# Side-chain replacements in a minibinder against a Streptomyces alpha/beta hydrolase

The target is an alpha/beta hydrolase from Streptomyces.

Target sequence: MFRTRWASRDVTLVAHSNAGLFVPVIRRGLDHPVAGSVFVDAALPARSGPTPVAPPELLEFLRPMAVNGKLPRWTDWWDEADVAPMFSDPKTRETVIEEQPTLPLSYYEQHIPVPDGWDDHPCSYLLFGPPYDDFATEARERGWRVADLPGDHLHQIVDPAGTARHLAEWATAA

Starting binder sequence: SKFLIIFPNPENITNEDGRVTVPLKKDGKSDFKSLRKLAEALLKKGISIYLGSDSDDDEDTLIIDVDLNKN

Predicted starting complex, target first:
């Protein structure tokens, strides 16, 4: 059991992209109260039962890319025209690519548990853009606070001040 | 003050037969260089953050034994 140096602080979980699927199990396992969760251009845990990591259509798309069960980095899944606009300069792109490990195809075949009560705290959604607007719509239907900060999928790197402003507003309580 | 735990990418999170491991480190690396500007902006607002791992001690590794019966 991990006991942390944040024991006397309010803790908010912030998840980008597919990390959103793990928020319920992360909250369940933290030995510290969690005051809120923020989903940033993120996939959402299912309302109940396990959450599939990838829908069937994505799995069909990914299977032919796997070599010995390993996928390329996600920036290599897509055409250059889809990836290049996410970055303001080549050095930032190189840094992001270096920070990405490769994942096995089996990672995307998983189903992630959704423990009851994980969302008994304020939840918020920060939308950058398509295709994550469907998840923002679901967040609104769940009664969460939702804000738009238009950008590409990695907008937290492009506009860190704007991103920080929203996160600061939503960090913790009431 | 507030403390954010930021999970920018799930590639360091594993689920092996109901044991979910969330290393607060990225595979032997202590930070996400691409997020330093966000961290600075949050710090200017008085918010401490944690970006996975900035240390190689075991206190920065979270192991979660998932109770599938508590759904």
């Amino acid at each position: 059991m991990f006991r942390t140096r944040w024991a006397s602080r309010d803790v908010t979980l912030v998840a980008h992209s597919n990390a959103g699927l793990f928020v319920p199990v992360i909250r369940r396992g933290l030995d510290h109260p969690v005051a809120g969760s923020v989903f940033v251009d993120a996939a959402l845990p299912a309302r109940s039962g396990p959450t599939p990591v990838a829908p069937p259509e994505l799995l069909e798309f990914l299977r032919p890319m796997a070599v010995n069960g390993k996928l390329p980095r996600w920036t290599d899944w897509w055409d250059e025209a889809d990836v290049a606009p996410m970055f303001s300069d080549p050095k930032t792109r190189e840094t992001v690519i270096e920070e990405q490990p490769t994942l096995p195809l089996s990672y995307y075949e998983q189903h992630i548990p959704v423990p009851d009560g994980w969302d008994d705290h304020p939840c918020s959604y920060l939308l950058f853009g398509p295709p994550y607007d469907d998840f923002a719509t679901e967040a609104r239907e769940r009664g969460w606070r939702v804000a738009d900060l238009p950008g590409d999928h990695l907008h937290q790197i492009v506009d860190p001040a704007g991103t920080a402003r929203h996160l600061a507003e939503w960090a913790t309580a009431a | 003050s507030k403390f954010l735990i930021i999970f920018p990418n799930p590639e360091n999170i594993t689920n092996e037969d109901g044991r979910v491991t969330v290393p607060l480190k990225k595979d032997g690396k202590s930070d996400f260089k691409s997020l330093r500007k966000l961290a600075e902006a949050l710090l200017k607002k008085g918010i401490s953050i944690y970006l996975g791992s900035d240390s190689d001690d075991d206190e920065d590794t979270l192991i979660i034994d998932v109770d599938l019966n508590k759904n």

All structures and binding outcomes here come from computation, not measurement.

## I13W/K26H/L38N

I13W/K26H/L38N is predicted to make the binder bind worse than the parent sequence (the best design so far), which is kept. In the parent, I13 packs on target F22, K26 hydrogen-bonds to the backbone of target E99, and L38 lies against target P160, T163 and A164. The variant has no reliable docking arrangement, and the replacements' separate effects are unresolved.

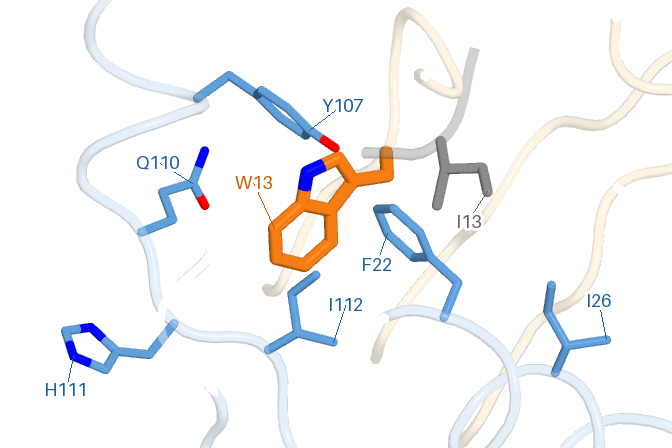
I13W near target F22, Y107 and I112, with the old side chain gray, the new one orange and target residues blue. Each close-up shows one of several predicted models, with close polar atoms joined by dashes; a bond that most other predictions lack is treated as absent in the text.

## K37I

K37I brings a predicted loss in complex formation and is dropped. K37, in the binder's helix, rests on target P160, whereas the variant cannot be placed with confidence. A short, branched side chain may substitute poorly for lysine's flexible one.

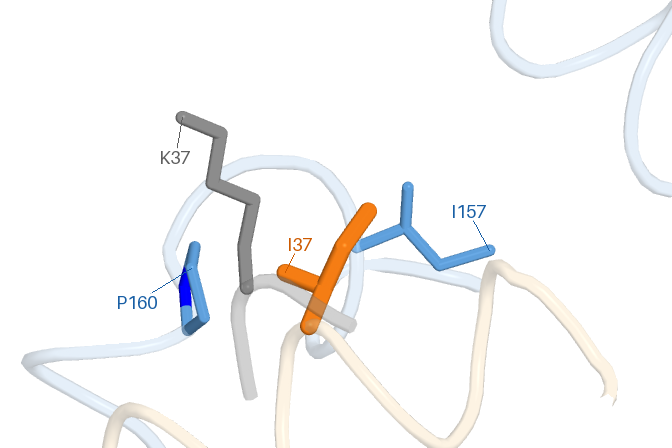
K37I beside target I157 and P160.

## F3W

With F3W, the binder is predicted to grip the target far better, and this variant becomes the parent sequence. In the binder's first strand, W3 keeps the backbone pairing with target D10 and T12 and the packing on target R9, but leaves target W6. Binder L62 now reaches target F2 and W6, while binder I64 takes over its contact with target L30. The benefit may come from this wider repacking.

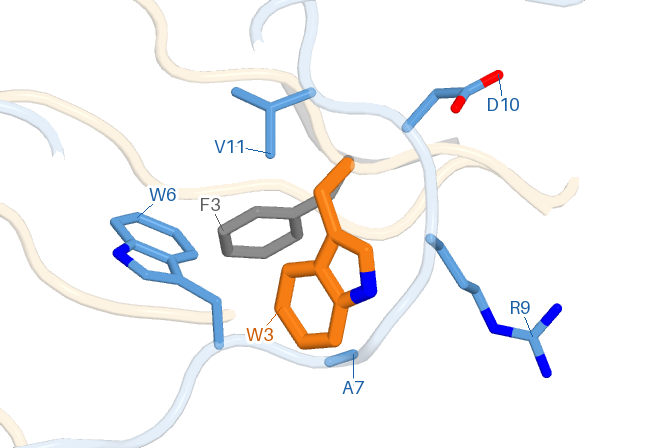
F3W with target W6, R9 and D10.

## I47P

Once I47P is made, the modelled interaction is weakened, so I47 stays. This loop residue packs on target A168, while proline makes no persistent contact, suggesting that a useful nonpolar contact is lost.

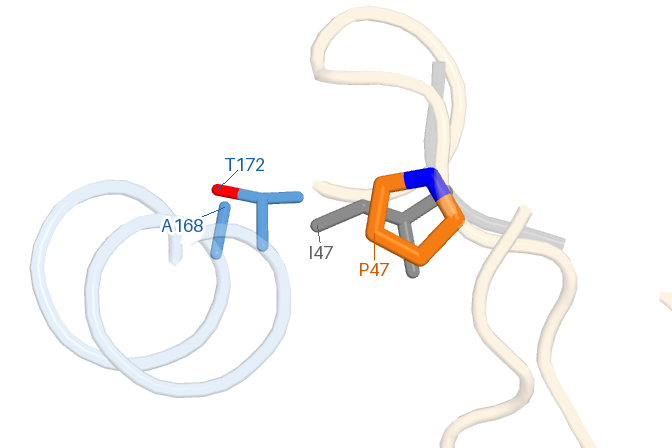
I47P near target A168 and T172.

## S34A

S34A is predicted to make binding far worse and is rejected. In the binder's helix, S34 hydrogen-bonds to target E99 through both backbone and side chain. The variant has no dependable bound structure. Alanine lacks the hydroxyl, which probably helps anchor the helix.

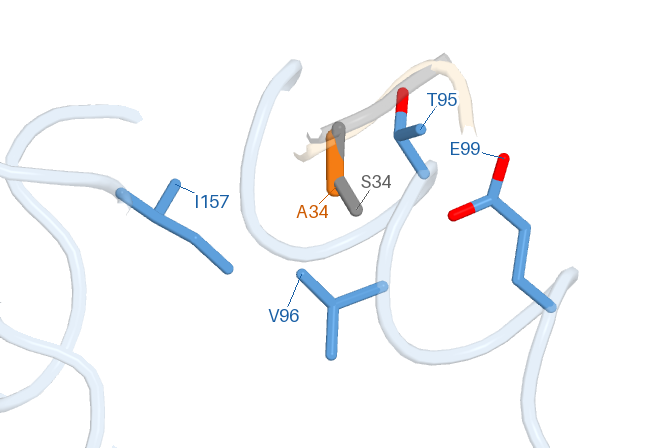
S34A with target V96, E99 and I157.

## L4E

L4E gives a predicted gain in complex formation and is carried forward. L4 packs on target T12 and V14, whereas E4 forms a salt bridge with target R9 and a hydrogen bond to target W6.

E4 also takes over the backbone pairing with target D10 and T12 from binder W3, indicating that the strand slips by one residue. W3 moves from target R9 to D10 and A35, and binder K2 trades its salt bridge with target D10 for backbone pairing. Both the charge match and the new register may contribute.

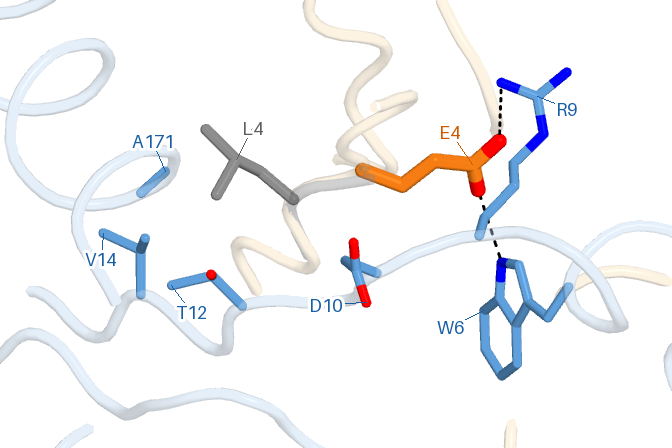
L4E among target W6, R9, D10 and T12.

## P10Y/I64V/K70L

With P10Y/I64V/K70L, the predicted grip is far worse, and the parent sequence stands. P10 packs on target N18 and A19 and makes a backbone hydrogen bond to target Y107, but Y10 only grazes A19 and Y107. The shorter V64 keeps target G29 and loses I26. Position 70 has only marginal contact before and after. The binder also shifts on the target, and no single replacement can be blamed.

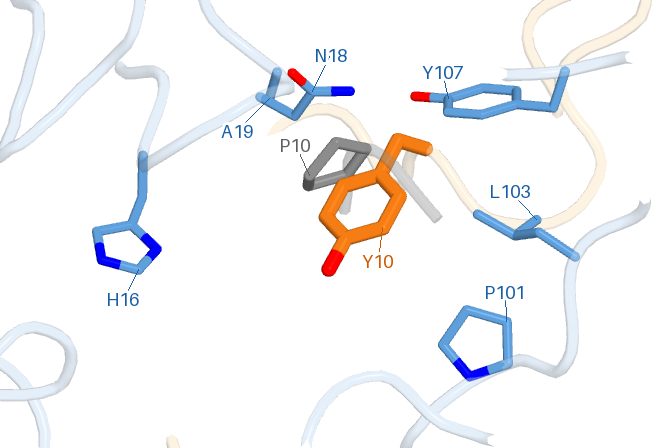
P10Y near target N18, A19 and Y107.

## K2R/I6M/F7M

Once K2R/I6M/F7M is made, the computed interaction is severely undermined, and the variant is discarded. In the parent, K2 pairs with target D10, I6 pairs with target T12 and V14 while packing on W6, V11 and L13, and F7 packs on target V14 and H16. No convincing complex emerges. Flexible methionines may support the strand less well, though their effect is not isolated.

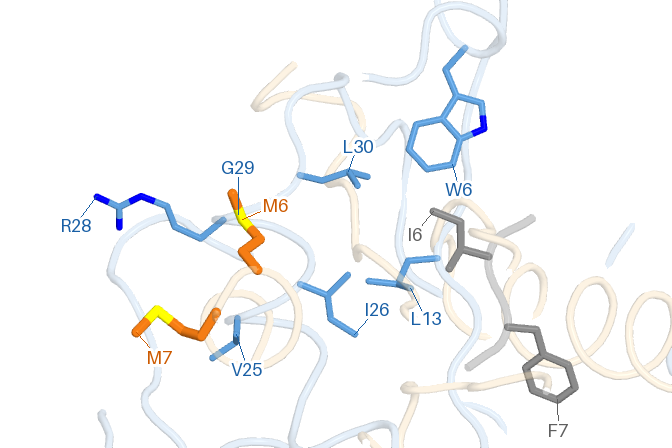
I6M and F7M, overlaid on the earlier design's pose, near target W6, L13 and I26.

## N9K

N9K is predicted to make the binder bind far worse and is not adopted. N9, in a loop, has no lasting target contact. K9 adds a salt bridge with target E99, and binder N15 gains packing on target Q110. These apparently favorable contacts do not explain the loss.

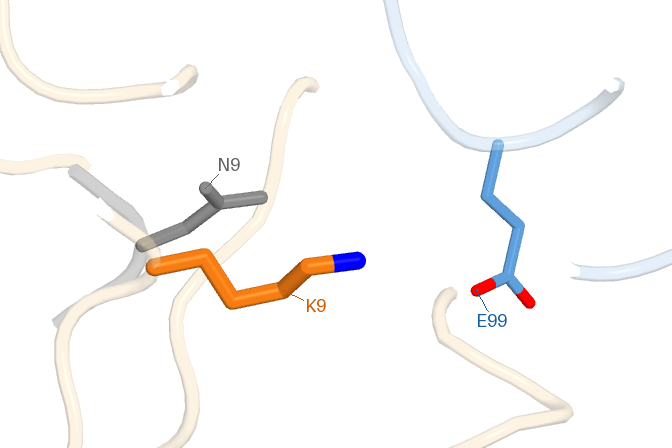
N9K beside target E99.

## K45Y/D60W/V66W

K45Y/D60W/V66W causes a large predicted loss in complex formation and is set aside. In the parent, K45 lies along target A164, R165 and A168, V66 packs on target V25 and P113, and D60 has no stable contact. The variant's placement is uncertain. The bulky rings may crowd the interface or disturb the binder's fold.

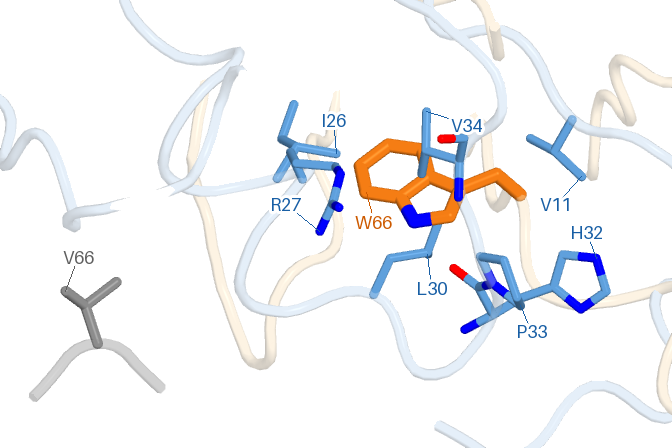
V66W, overlaid on the earlier design's pose, near target I26, R27 and L30.

## N15L

With N15L, the binder is expected to grip the target about the same, so the parent sequence is retained. N15, in the second strand, only brushes target Q110 and I112. L15 packs on Q110, and binder D60 gains a backbone hydrogen bond to target R5. Extra nonpolar contact here seems to add little.

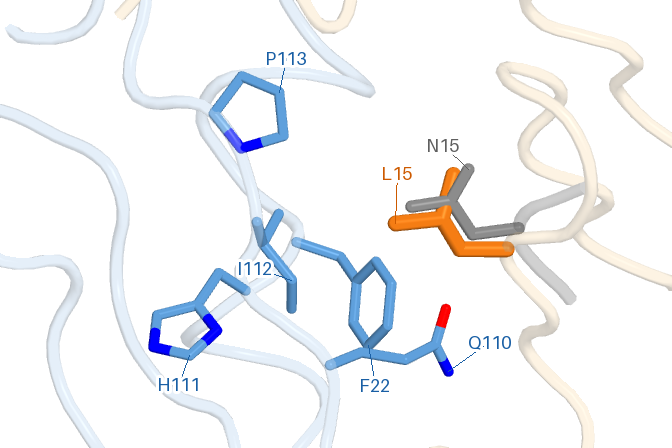
N15L with target Q110 and I112.

## F32I

Once F32I is made, the predicted interaction is much weaker, and the replacement is not kept. F32, just before the binder's helix, packs on target E99, and the variant has no trustworthy docked structure. The ring may help position the helix in this parent sequence.

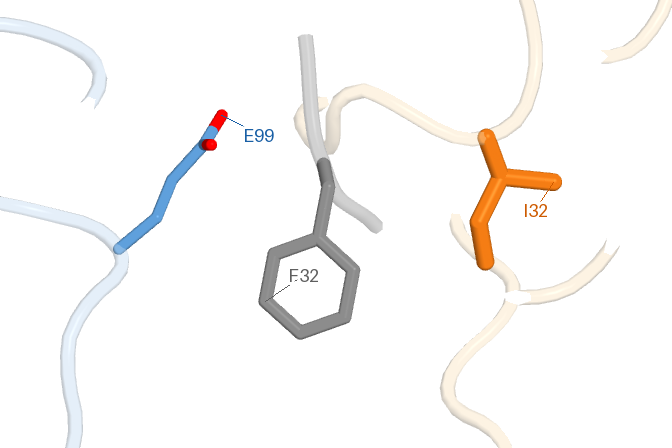
F32I, overlaid on the earlier design's pose, beside target E99.

## E4K

E4K is predicted to make binding far worse, so E4 remains. The reversal replaces the salt-bridge partner of target R9 with a like charge, and no confident complex results. Together with L4E, this suggests that the site prefers an acidic side chain.

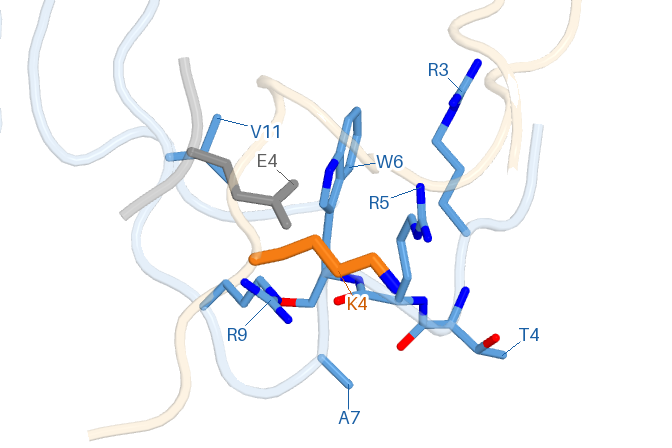
E4K, overlaid on the earlier design's pose, near target R5, W6 and R9.

## K26F/L38E/Y50D

K26F/L38E/Y50D produces a large predicted loss in complex formation and is rejected. In the parent, K26 has no regular contact, L38 packs on target Q156, P160, T163 and A164, and Y50 packs on target R5 and W6. The variant cannot be docked reliably. Putting acids at these packing positions is a plausible cause, but neither is tested alone here.

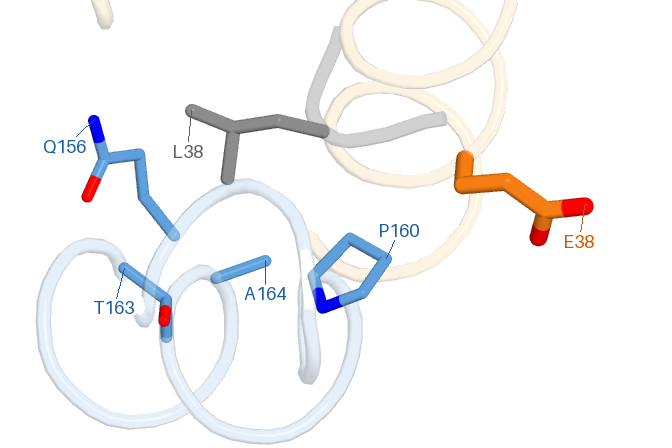
L38E, overlaid on the earlier design's pose, with target Q156, P160, T163 and A164.

## F7W/D58M/I64L

With F7W/D58M/I64L, the modelled grip is far worse, leaving the parent sequence unchanged. W7 keeps the contacts of F7 with target V14 and H16 and adds Q156. M58 reaches target F2, where D58 has no steady partner. L64, like V64 earlier, keeps target G29 but loses I26. That shared loss hints at a preference for isoleucine, although both variants carry other replacements.

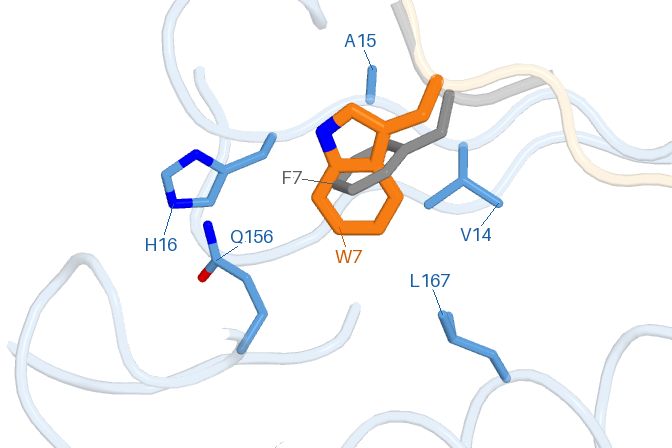
F7W among target V14, H16 and Q156.

## L38D

Once L38D is made, the predicted interaction is sharply undermined, and L38 is retained. Leucine covers target Q156, P160, T163 and A164, whereas aspartate yields no credible complex. Burying a charge on this uncharged patch is probably costly. The poor outcomes of the variants containing L38N and L38E also fit a need for nonpolar packing.

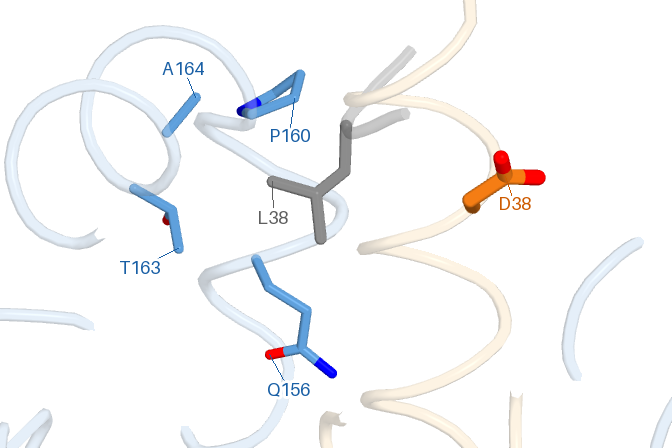
L38D, overlaid on the earlier design's pose, with target Q156, P160, T163 and A164.

## W3H/N9K/F32I

W3H/N9K/F32I is predicted to make the binder bind better and becomes the parent sequence. W3 packs on target D10, A35, A171 and T172. The smaller H3 keeps D10 and T172 and hydrogen-bonds to the backbone of A171. K9, replacing an asparagine without steady contact, hydrogen-bonds to the backbone of target E99, which I32 hardly touches despite the earlier packing of F32. Binder P10 moves from target N18 to H16, and binder E11 from target L103 to W74.

N9K and F32I each fare far worse alone, so their effects appear to depend on context. W3H is never tested separately and cannot take sole credit.

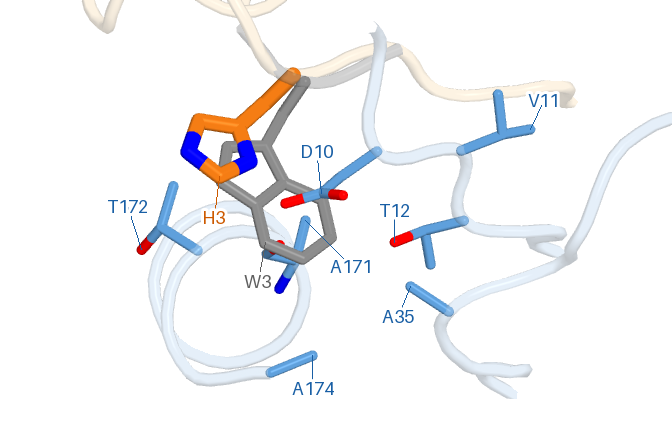
W3H with target D10, A171 and T172.

## L42R

L42R leads to a large predicted loss in complex formation and is dropped. L42, in the binder's helix, packs on target A164 and L167, while the variant has no well-defined bound position. A long, charged side chain probably suits this nonpolar surface poorly.

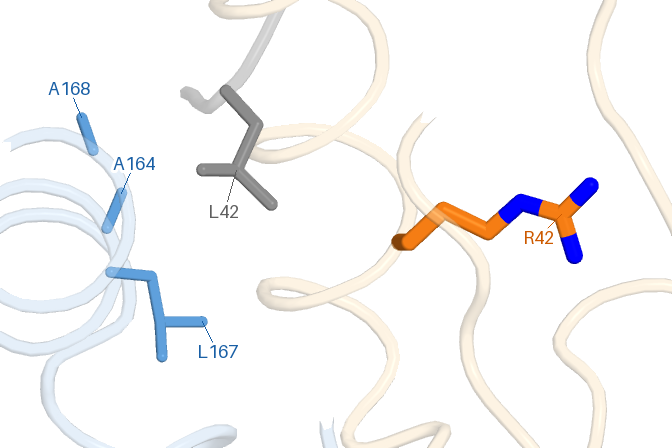
L42R, overlaid on the earlier design's pose, near target A164, L167 and A168.

## Final design and target preferences

The best design differs from the start by F3H/L4E/N9K/F32I. Its modelled interface is confident, and it is predicted to bind far better than the starting binder.

Final binder sequence: SKHEIIFPKPENITNEDGRVTVPLKKDGKSDIKSLRKLAEALLKKGISIYLGSDSDDDEDTLIIDVDLNKN

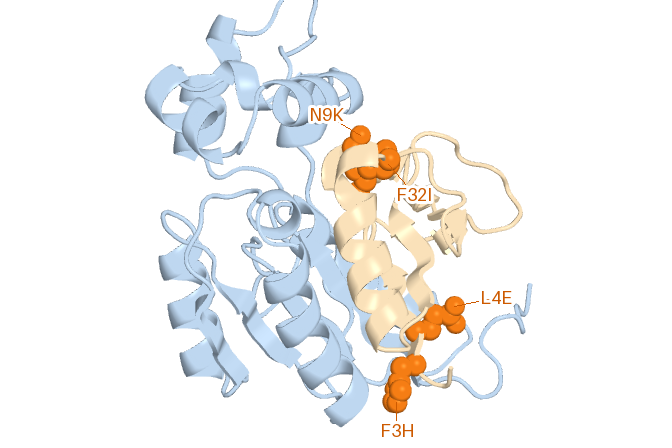
The whole final complex, with the target pale blue, the binder pale orange and side chains that differ from the start as orange spheres.

The predictions favor a binder strand that pairs with target D10, T12 and V14. It carries an acid at position 4 facing target R9, with nonpolar I6 and F7 packing alongside. At position 3, tryptophan outperforms phenylalanine in the original register, while histidine serves in the final combination.

On the binder's helix, they favor a hydroxyl at position 34 for target E99, lysine at 37 against target P160, and leucines at 38 and 42 on the surface spanning target P160 to L167. Binder I47 adds nonpolar contact with target A168. The case for keeping binder P10 near target A19 and binder I64 on target I26 rests only on combined variants.

The replacements to avoid are lysine at position 4, alanine at 34, isoleucine at 37, charged side chains at 38 or 42, and proline at 47. N9K and F32I are favored only in combination with each other and W3H, and added contacts alone do not ensure better predicted binding.